# Side-chain replacements in a minibinder against a TlpA family reductase

The target was a TlpA family protein disulfide reductase from Rikenellaceae.

Target sequence: MTMKKILALLCGVMAFGMSYAATPESNSSIDVGDKYIDIALATEDGKVVAVSDLLAEGKWVLIDFWATWCGPCRAEIPHLVAAYEKFAPKGFEIYGVSLCGPGRENAWRRFIAENEMTWTNVWGYDESRQCPAAEAYGVEYIPSNFLVSPDGEIVAIGLRGEDIEKTLAKYIE

Starting binder, 71 residues: MSKKDWLKSQGYFGDNYDESNVKPDEELIAVISPDKGISEEDAEDMLAFADPEATMKKDKDGNYYGVRKKR

The predicted pose of the binder on its target:
Amino acid sequence: MTMKKILALLCGVMAFGMSYAATPESNSSIDVGDKYIDIALATEDGKVVAVSDLLAEGKWVLIDFWATWCGPCRAEIPHLVAAYEKFAPKGFEIYGVSLCGPGRENAWRRFIAENEMTWTNVWGYDESRQCPAAEAYGVEYIPSNFLVSPDGEIVAIGLRGEDIEKTLAKYIE
Amino acid sequence: MSKKDWLKSQGYFGDNYDESNVKPDEELIAVISPDKGISEEDAEDMLAFADPEATMKKDKDGNYYGVRKKR
């Protein structure tokens, strides 16, 4: 009988010659002041858009990890809509990385259209049902977000509710 | 907060599970009670976020068991 809490973790670590089993952990700590990690994923119409493409246009980018099944994510949508309406004309973009579940692409597209999520929305899952972008950013819960300056610096993390607009106002006139 | 801690905060916690629903070649990821009002599709998608190799079972009482195969 395998001990569920104790042995599974240790065995997994040993299996991979992880002389520094901390590779994912050493890469998962994202703090304010760090450089962003680029993401290049497909939009609802299949075109690939990278965060770097948006930054090259001089935009501030809020990378937002969310899903339709996530109640707290849905509660943030009105705040994101309001922030986008106010700041998009001033060079702000939202890069919404969807974790809505493999195979839910059509429901995702419908939800985006019905909820005025008119910013850049991309599909987060690969064919292996994993999201490397979420792993790279150390995302272990949603909603999670990262505000990136046009120079590629992360200037804010975990913005919620009113703090979205308040923080954008500090950086974007 | 870890994915497991986050699942717990949503009321999806595996402490009160029936081990007979988990095969010897499986690991339990989460148990989601029907009392939470979550749809089967949302439970499945939530489990996919927590563990991309997890699959879901449903017992006779309507509980969803997220499990992954060992090897």

All structures and binding outcomes here were computed, and none was checked by experiment.

## 1. F49L

Against the starting design, F49L was predicted to lose heavily on binding. Binder F49, in helix 2, had rested against the target's W69, L99, E140, Y141 and I142. With leucine, the binder could not be placed reliably on the target. Leucine is hydrophobic too, but probably lacked the breadth to cover this largely nonpolar patch.

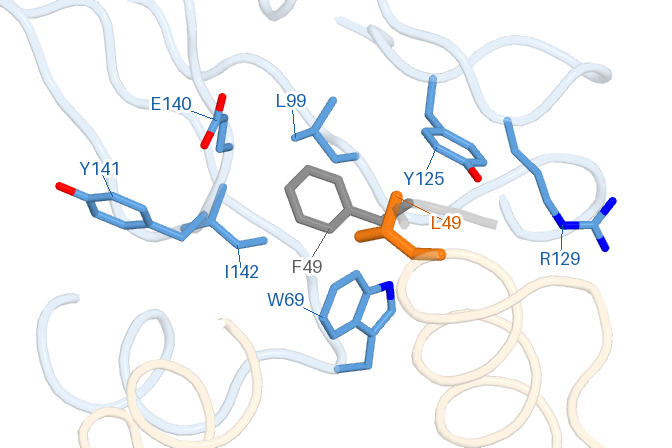
F49L with target W69, L99, Y141 and I142; in the close-ups, the old side chain is gray, the new one orange and target residues blue. Dashes in these pictures mark polar contacts in a single prediction; the text goes by what most predictions agree on, which may be fewer bonds.

## 2. F49M

When F49M was introduced into the starting design, predicted binding declined sharply. Methionine is flexible and can adapt to many hydrophobic sites, yet no dependable complex emerged. Together with the leucine result, this suggested that the surface around target W69 and L99 needed a flat aromatic ring.

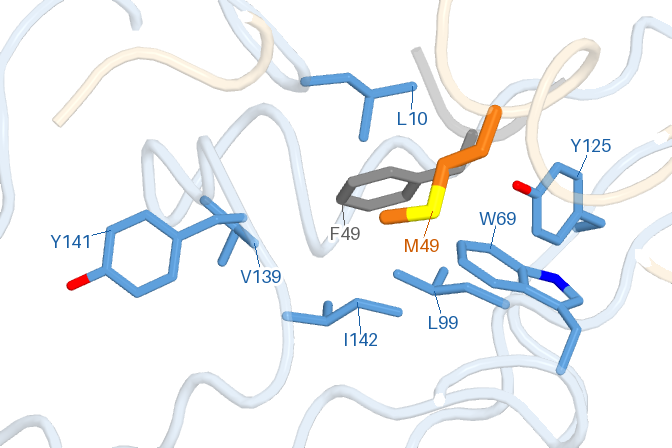
F49M with target W69, L99, Y141 and I142.

## 3. K3L

The computed binding outlook for K3L was far poorer than for the starting design. Binder K3, in helix 1, had lain against target E140, and with leucine the binder's placement became uncertain. Losing a long, positive side chain beside an acidic residue was a plausible cause, although the lysine had shown no salt bridge.

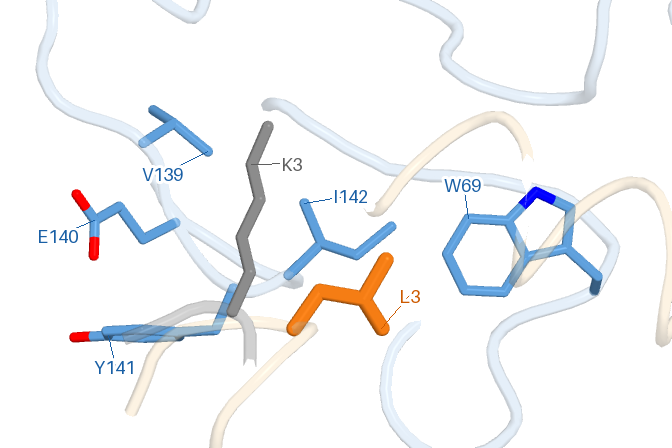
K3L laid onto the earlier design's pose, with target V139, E140 and Y141.

## 4. K3N and A54D

The thing to know about K3N with A54D was that the pair greatly weakened the predicted interaction. Asparagine shortened and neutralized the side chain that had met target E140, while aspartate added a charge at a binder loop position with no consistent target contact. No trustworthy arrangement was found. This fitted a need for length and positive charge at position 3, but A54D could also have contributed.

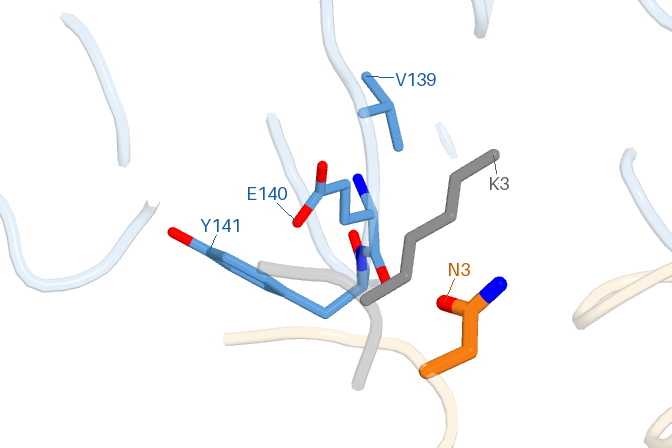
K3N with target V139, E140 and Y141.

## 5. E41Q and F49I

The modelled effect of E41Q with F49I was a large drop in target engagement. Binder E41, in helix 2, had held target R104 through a salt bridge, a backbone hydrogen bond and close contact. Glutamine removed the charge, and isoleucine removed the ring at position 49. The complex became too uncertain to interpret. Given the earlier replacements of F49, isoleucine may have been enough to cause this, so the role of E41Q remained unclear.

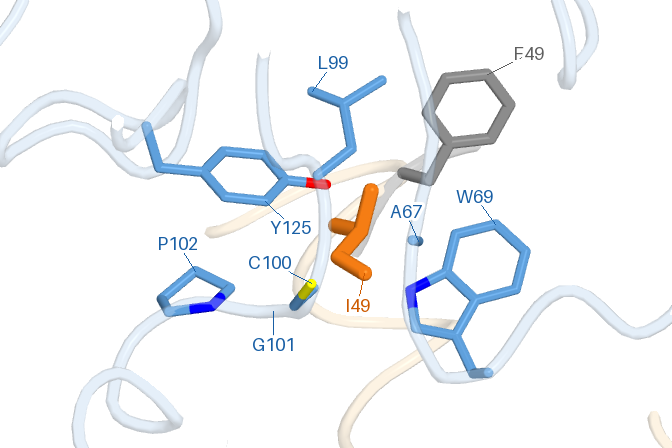
F49I laid onto the earlier design's pose, with target W69, L99 and Y125.

## 6. W6I

For the binder carrying W6I, predicted association was disfavored relative to the starting design. Binder W6, in helix 1, had leaned on two target aromatics, W69 and Y141. Isoleucine left no well-defined binding mode, probably because its compact, branched side chain could not span both rings.

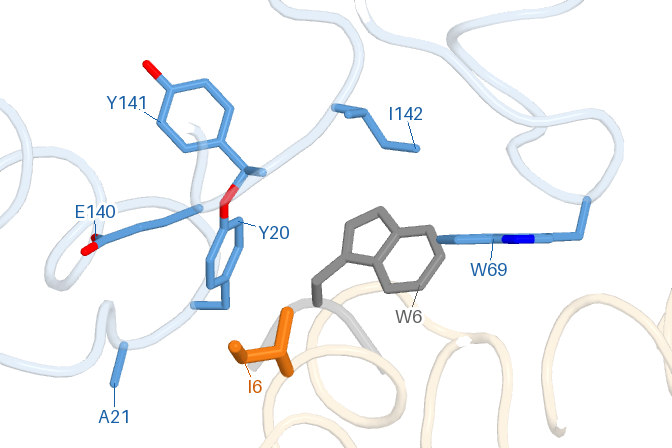
W6I with target W69, Y141 and I142.

## 7. M1Q and M46I

Against the starting design, still the best design so far, M1Q with M46I was predicted to roughly tie on binding. The binder's N-terminal M1 had only grazed target E140 and Y141, and glutamine grazed just E140. In helix 2, isoleucine at position 46 kept methionine's contact with target W69. Elsewhere, binder D42 gained a salt bridge to target R104, while binder E44 switched its bridge from R104 to target R129. Both replacements seemed tolerated, but neither was carried forward.

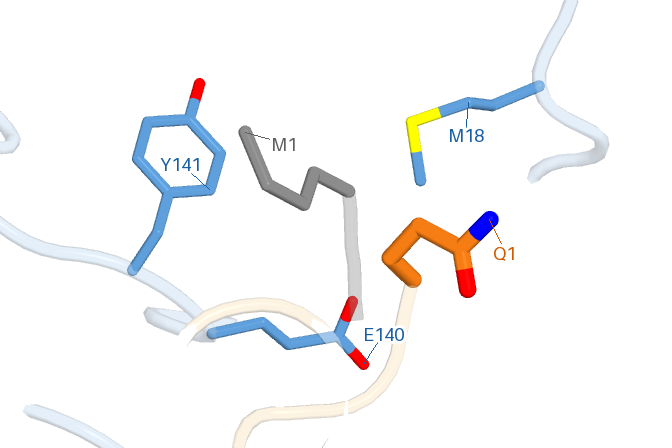
M1Q with target E140 and Y141.

## 8. E19L and E44Y

When E19L and E44Y were introduced together, predicted binding improved greatly, and this became the best design so far. Binder position 19, in a loop, made no lasting target contact before or after. In helix 2, position 44 gave up its salt bridge to target R104, and the new tyrosine lay against target R129 and hydrogen-bonded to it. Tyrosine suits arginine because it offers both a flat ring and a hydroxyl.

Binder L7 and Y12 also came into contact with target W69, and Y12 hydrogen-bonded to the backbone of target G71, while binder F49 lost touch with target E140 and I142. E44Y was the more obvious explanation for the gain, but neither replacement was tested alone.

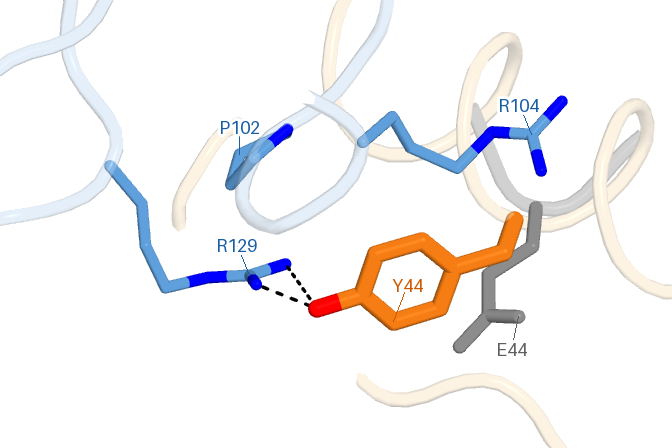
E44Y with target P102, R104 and R129.

## 9. K3R

The computed binding outlook for K3R was better than for the best design so far, and the replacement was kept. Like lysine, arginine lay against target E140 and hydrogen-bonded to it through the binder's backbone. It added a hydrogen bond to the backbone of target V139, and the backbones of binder P52 and A54 gained hydrogen bonds to target R129. Arginine probably helped by retaining the length and charge that leucine and asparagine lacked while offering more hydrogen-bond donors.

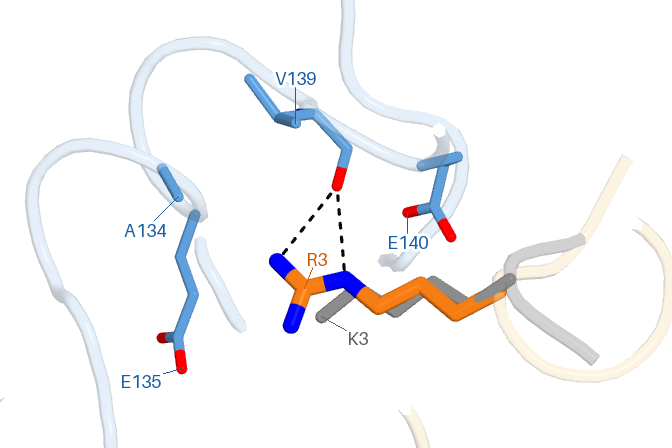
K3R with target E135, V139 and E140.

## 10. F49R

The thing to know about F49R was that it severely weakened the predicted interaction relative to the best design so far. Binder F49 had still been seated on target W69 and L99, and arginine left the binder without a convincing position. Its flat tip apparently could not stand in for an aromatic ring, and burying a charge there was probably costly.

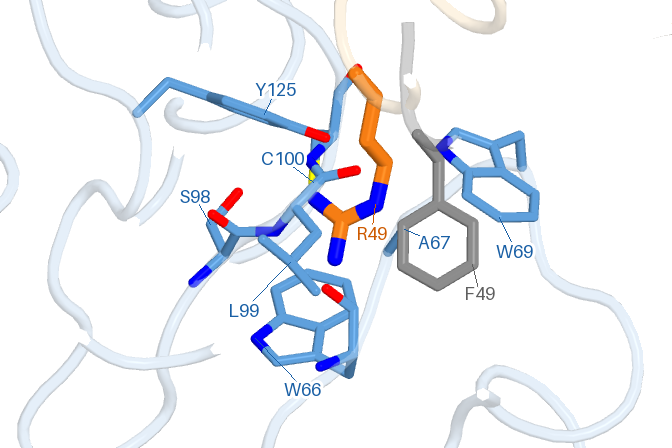
F49R laid onto the earlier design's pose, with target W69, L99 and Y125.

## 11. D45S

The modelled effect of D45S was improved target engagement, making this the best design so far. Binder D45, in helix 2, had touched target W69, C100, G101 and R104, with a salt bridge to R104. Serine kept the W69 contact and hydrogen-bonded to the backbone of C100, while binder P52 lost contact with target R129. A small hydroxyl apparently suited this target loop better than a carboxylate, even at the cost of a salt bridge.

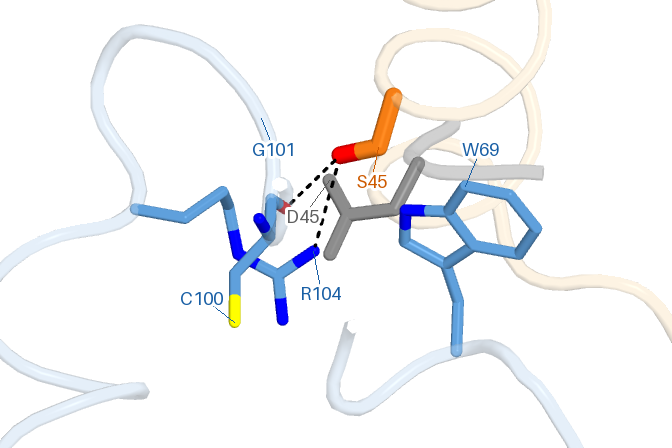
D45S with target W69, C100, G101 and R104.

## 12. K4L and S45D

For the binder carrying K4L and S45D, predicted association was strongly disfavored relative to the best design so far. Binder position 4, in helix 1, had no regular target contact with either side chain. Aspartate at 45 regained its old contacts, including the bridge to target R104, but lost the hydrogen bond to target C100. Also gone were the backbone hydrogen bond from binder R3 to target E140, binder Y12's contact with target W69, and binder D42's bridge to R104. Undoing D45S probably cost something, but this design could not separate the two replacements.

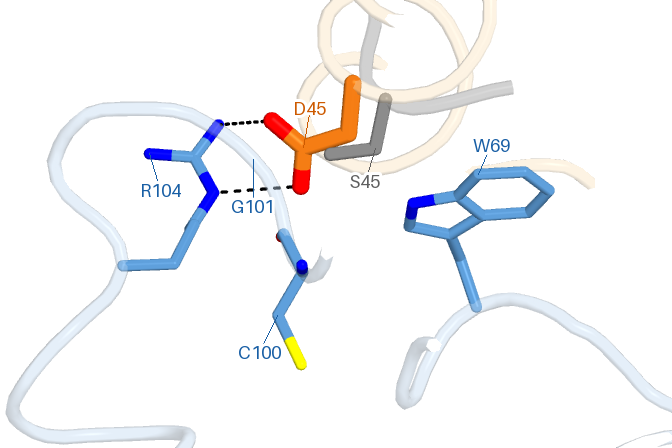
S45D with target W69, C100, G101 and R104.

## 13. D42R

Against the best design so far, D42R was predicted to lose badly on binding. Binder D42, in helix 2, had touched target W69 and formed a salt bridge with target R104. Arginine kept the W69 contact but lost the bridge and put a positive charge near target R74, so repulsion was a likely cause. Binder Y44 also stopped resting against target R129. A bridge from binder E41 to R104, and contacts from binder F49 to target Y141 and I142, did not compensate.

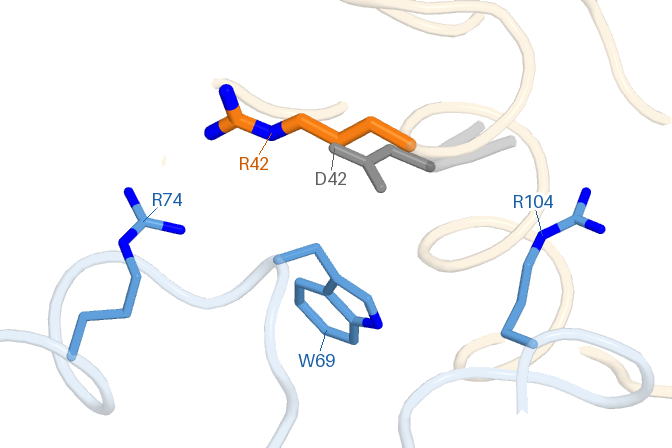
D42R with target W69, R74 and R104.

## 14. S45N

When S45N was introduced into the best design so far, predicted binding declined steeply. Asparagine touched target C100 but lost serine's hydrogen bond to that backbone and its contact with target W69. It may have been too bulky to sit as serine did, and unlike the similarly sized aspartate, it had no charge to offer target R104.

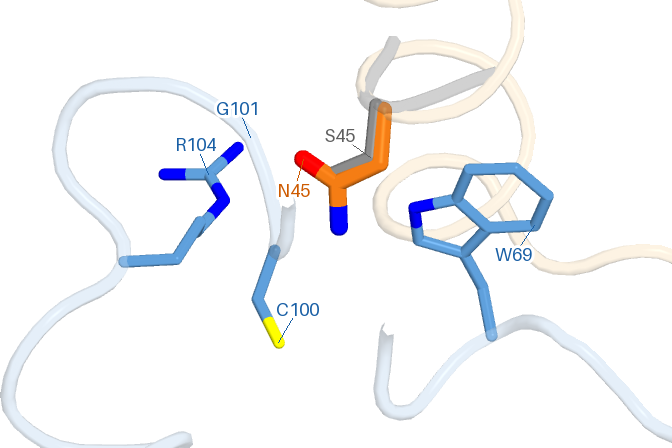
S45N with target W69, C100, G101 and R104.

## 15. K4L

The computed binding outlook for K4L alone was far worse than for the best design so far. Neither lysine nor leucine at binder position 4 made a persistent target contact, so the contacts did not explain the loss. The result did show that K4L could have accounted for much of the decline in design 12.

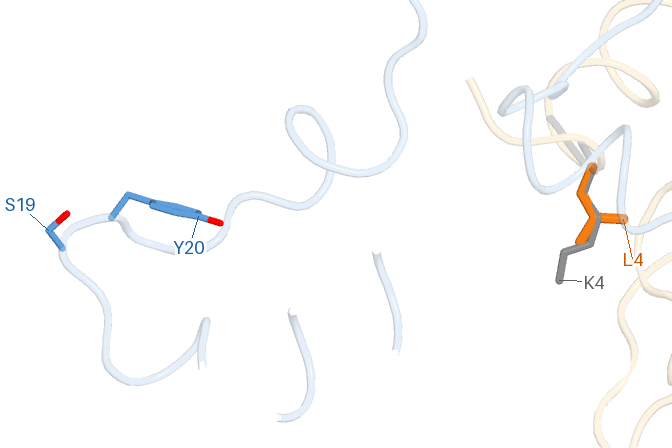
K4L with target S19 and Y20.

## What the predictions favored

The best design overall was design 11, carrying K3R, E19L, E44Y and D45S. It had a confidently modelled interface and was predicted to bind far better than the starting design.

Final binder: MSRKDWLKSQGYFGDNYDLSNVKPDEELIAVISPDKGISEEDAYSMLAFADPEATMKKDKDGNYYGVRKKR

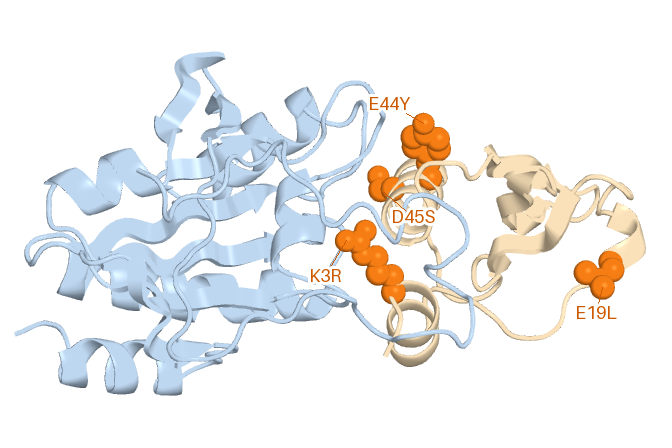
The whole final complex, with the target pale blue, the binder pale orange and side chains that differ from the start as orange spheres.

The predictions favored a binder that surrounded target W69, here with W6, L7, Y12, D42, S45, M46 and F49. Aromatic rings mattered at positions 6 and 49: W6 also reached target C70, Y141 and I142, and F49 covered target L99. Position 46 appeared to accept either methionine or isoleucine.

Around that center, position 3 did best with arginine, which in the final model formed a salt bridge with target E135 alongside its bonds to target V139 and E140. Position 42 favored an acid facing target R104, and position 45 a small hydroxyl for the backbone of target C100. Tyrosine at 44 paired well with target R129, although its gain came together with E19L. Binder E41, A48 and P52 completed the interface at target R104, P102 and Q130, respectively.

The predictions argued against giving up the rings at 6 or 49, shorter neutral residues at 3, a positive charge at 42, asparagine at 45, and leucine at 4, even though that position made no sustained contact with the target.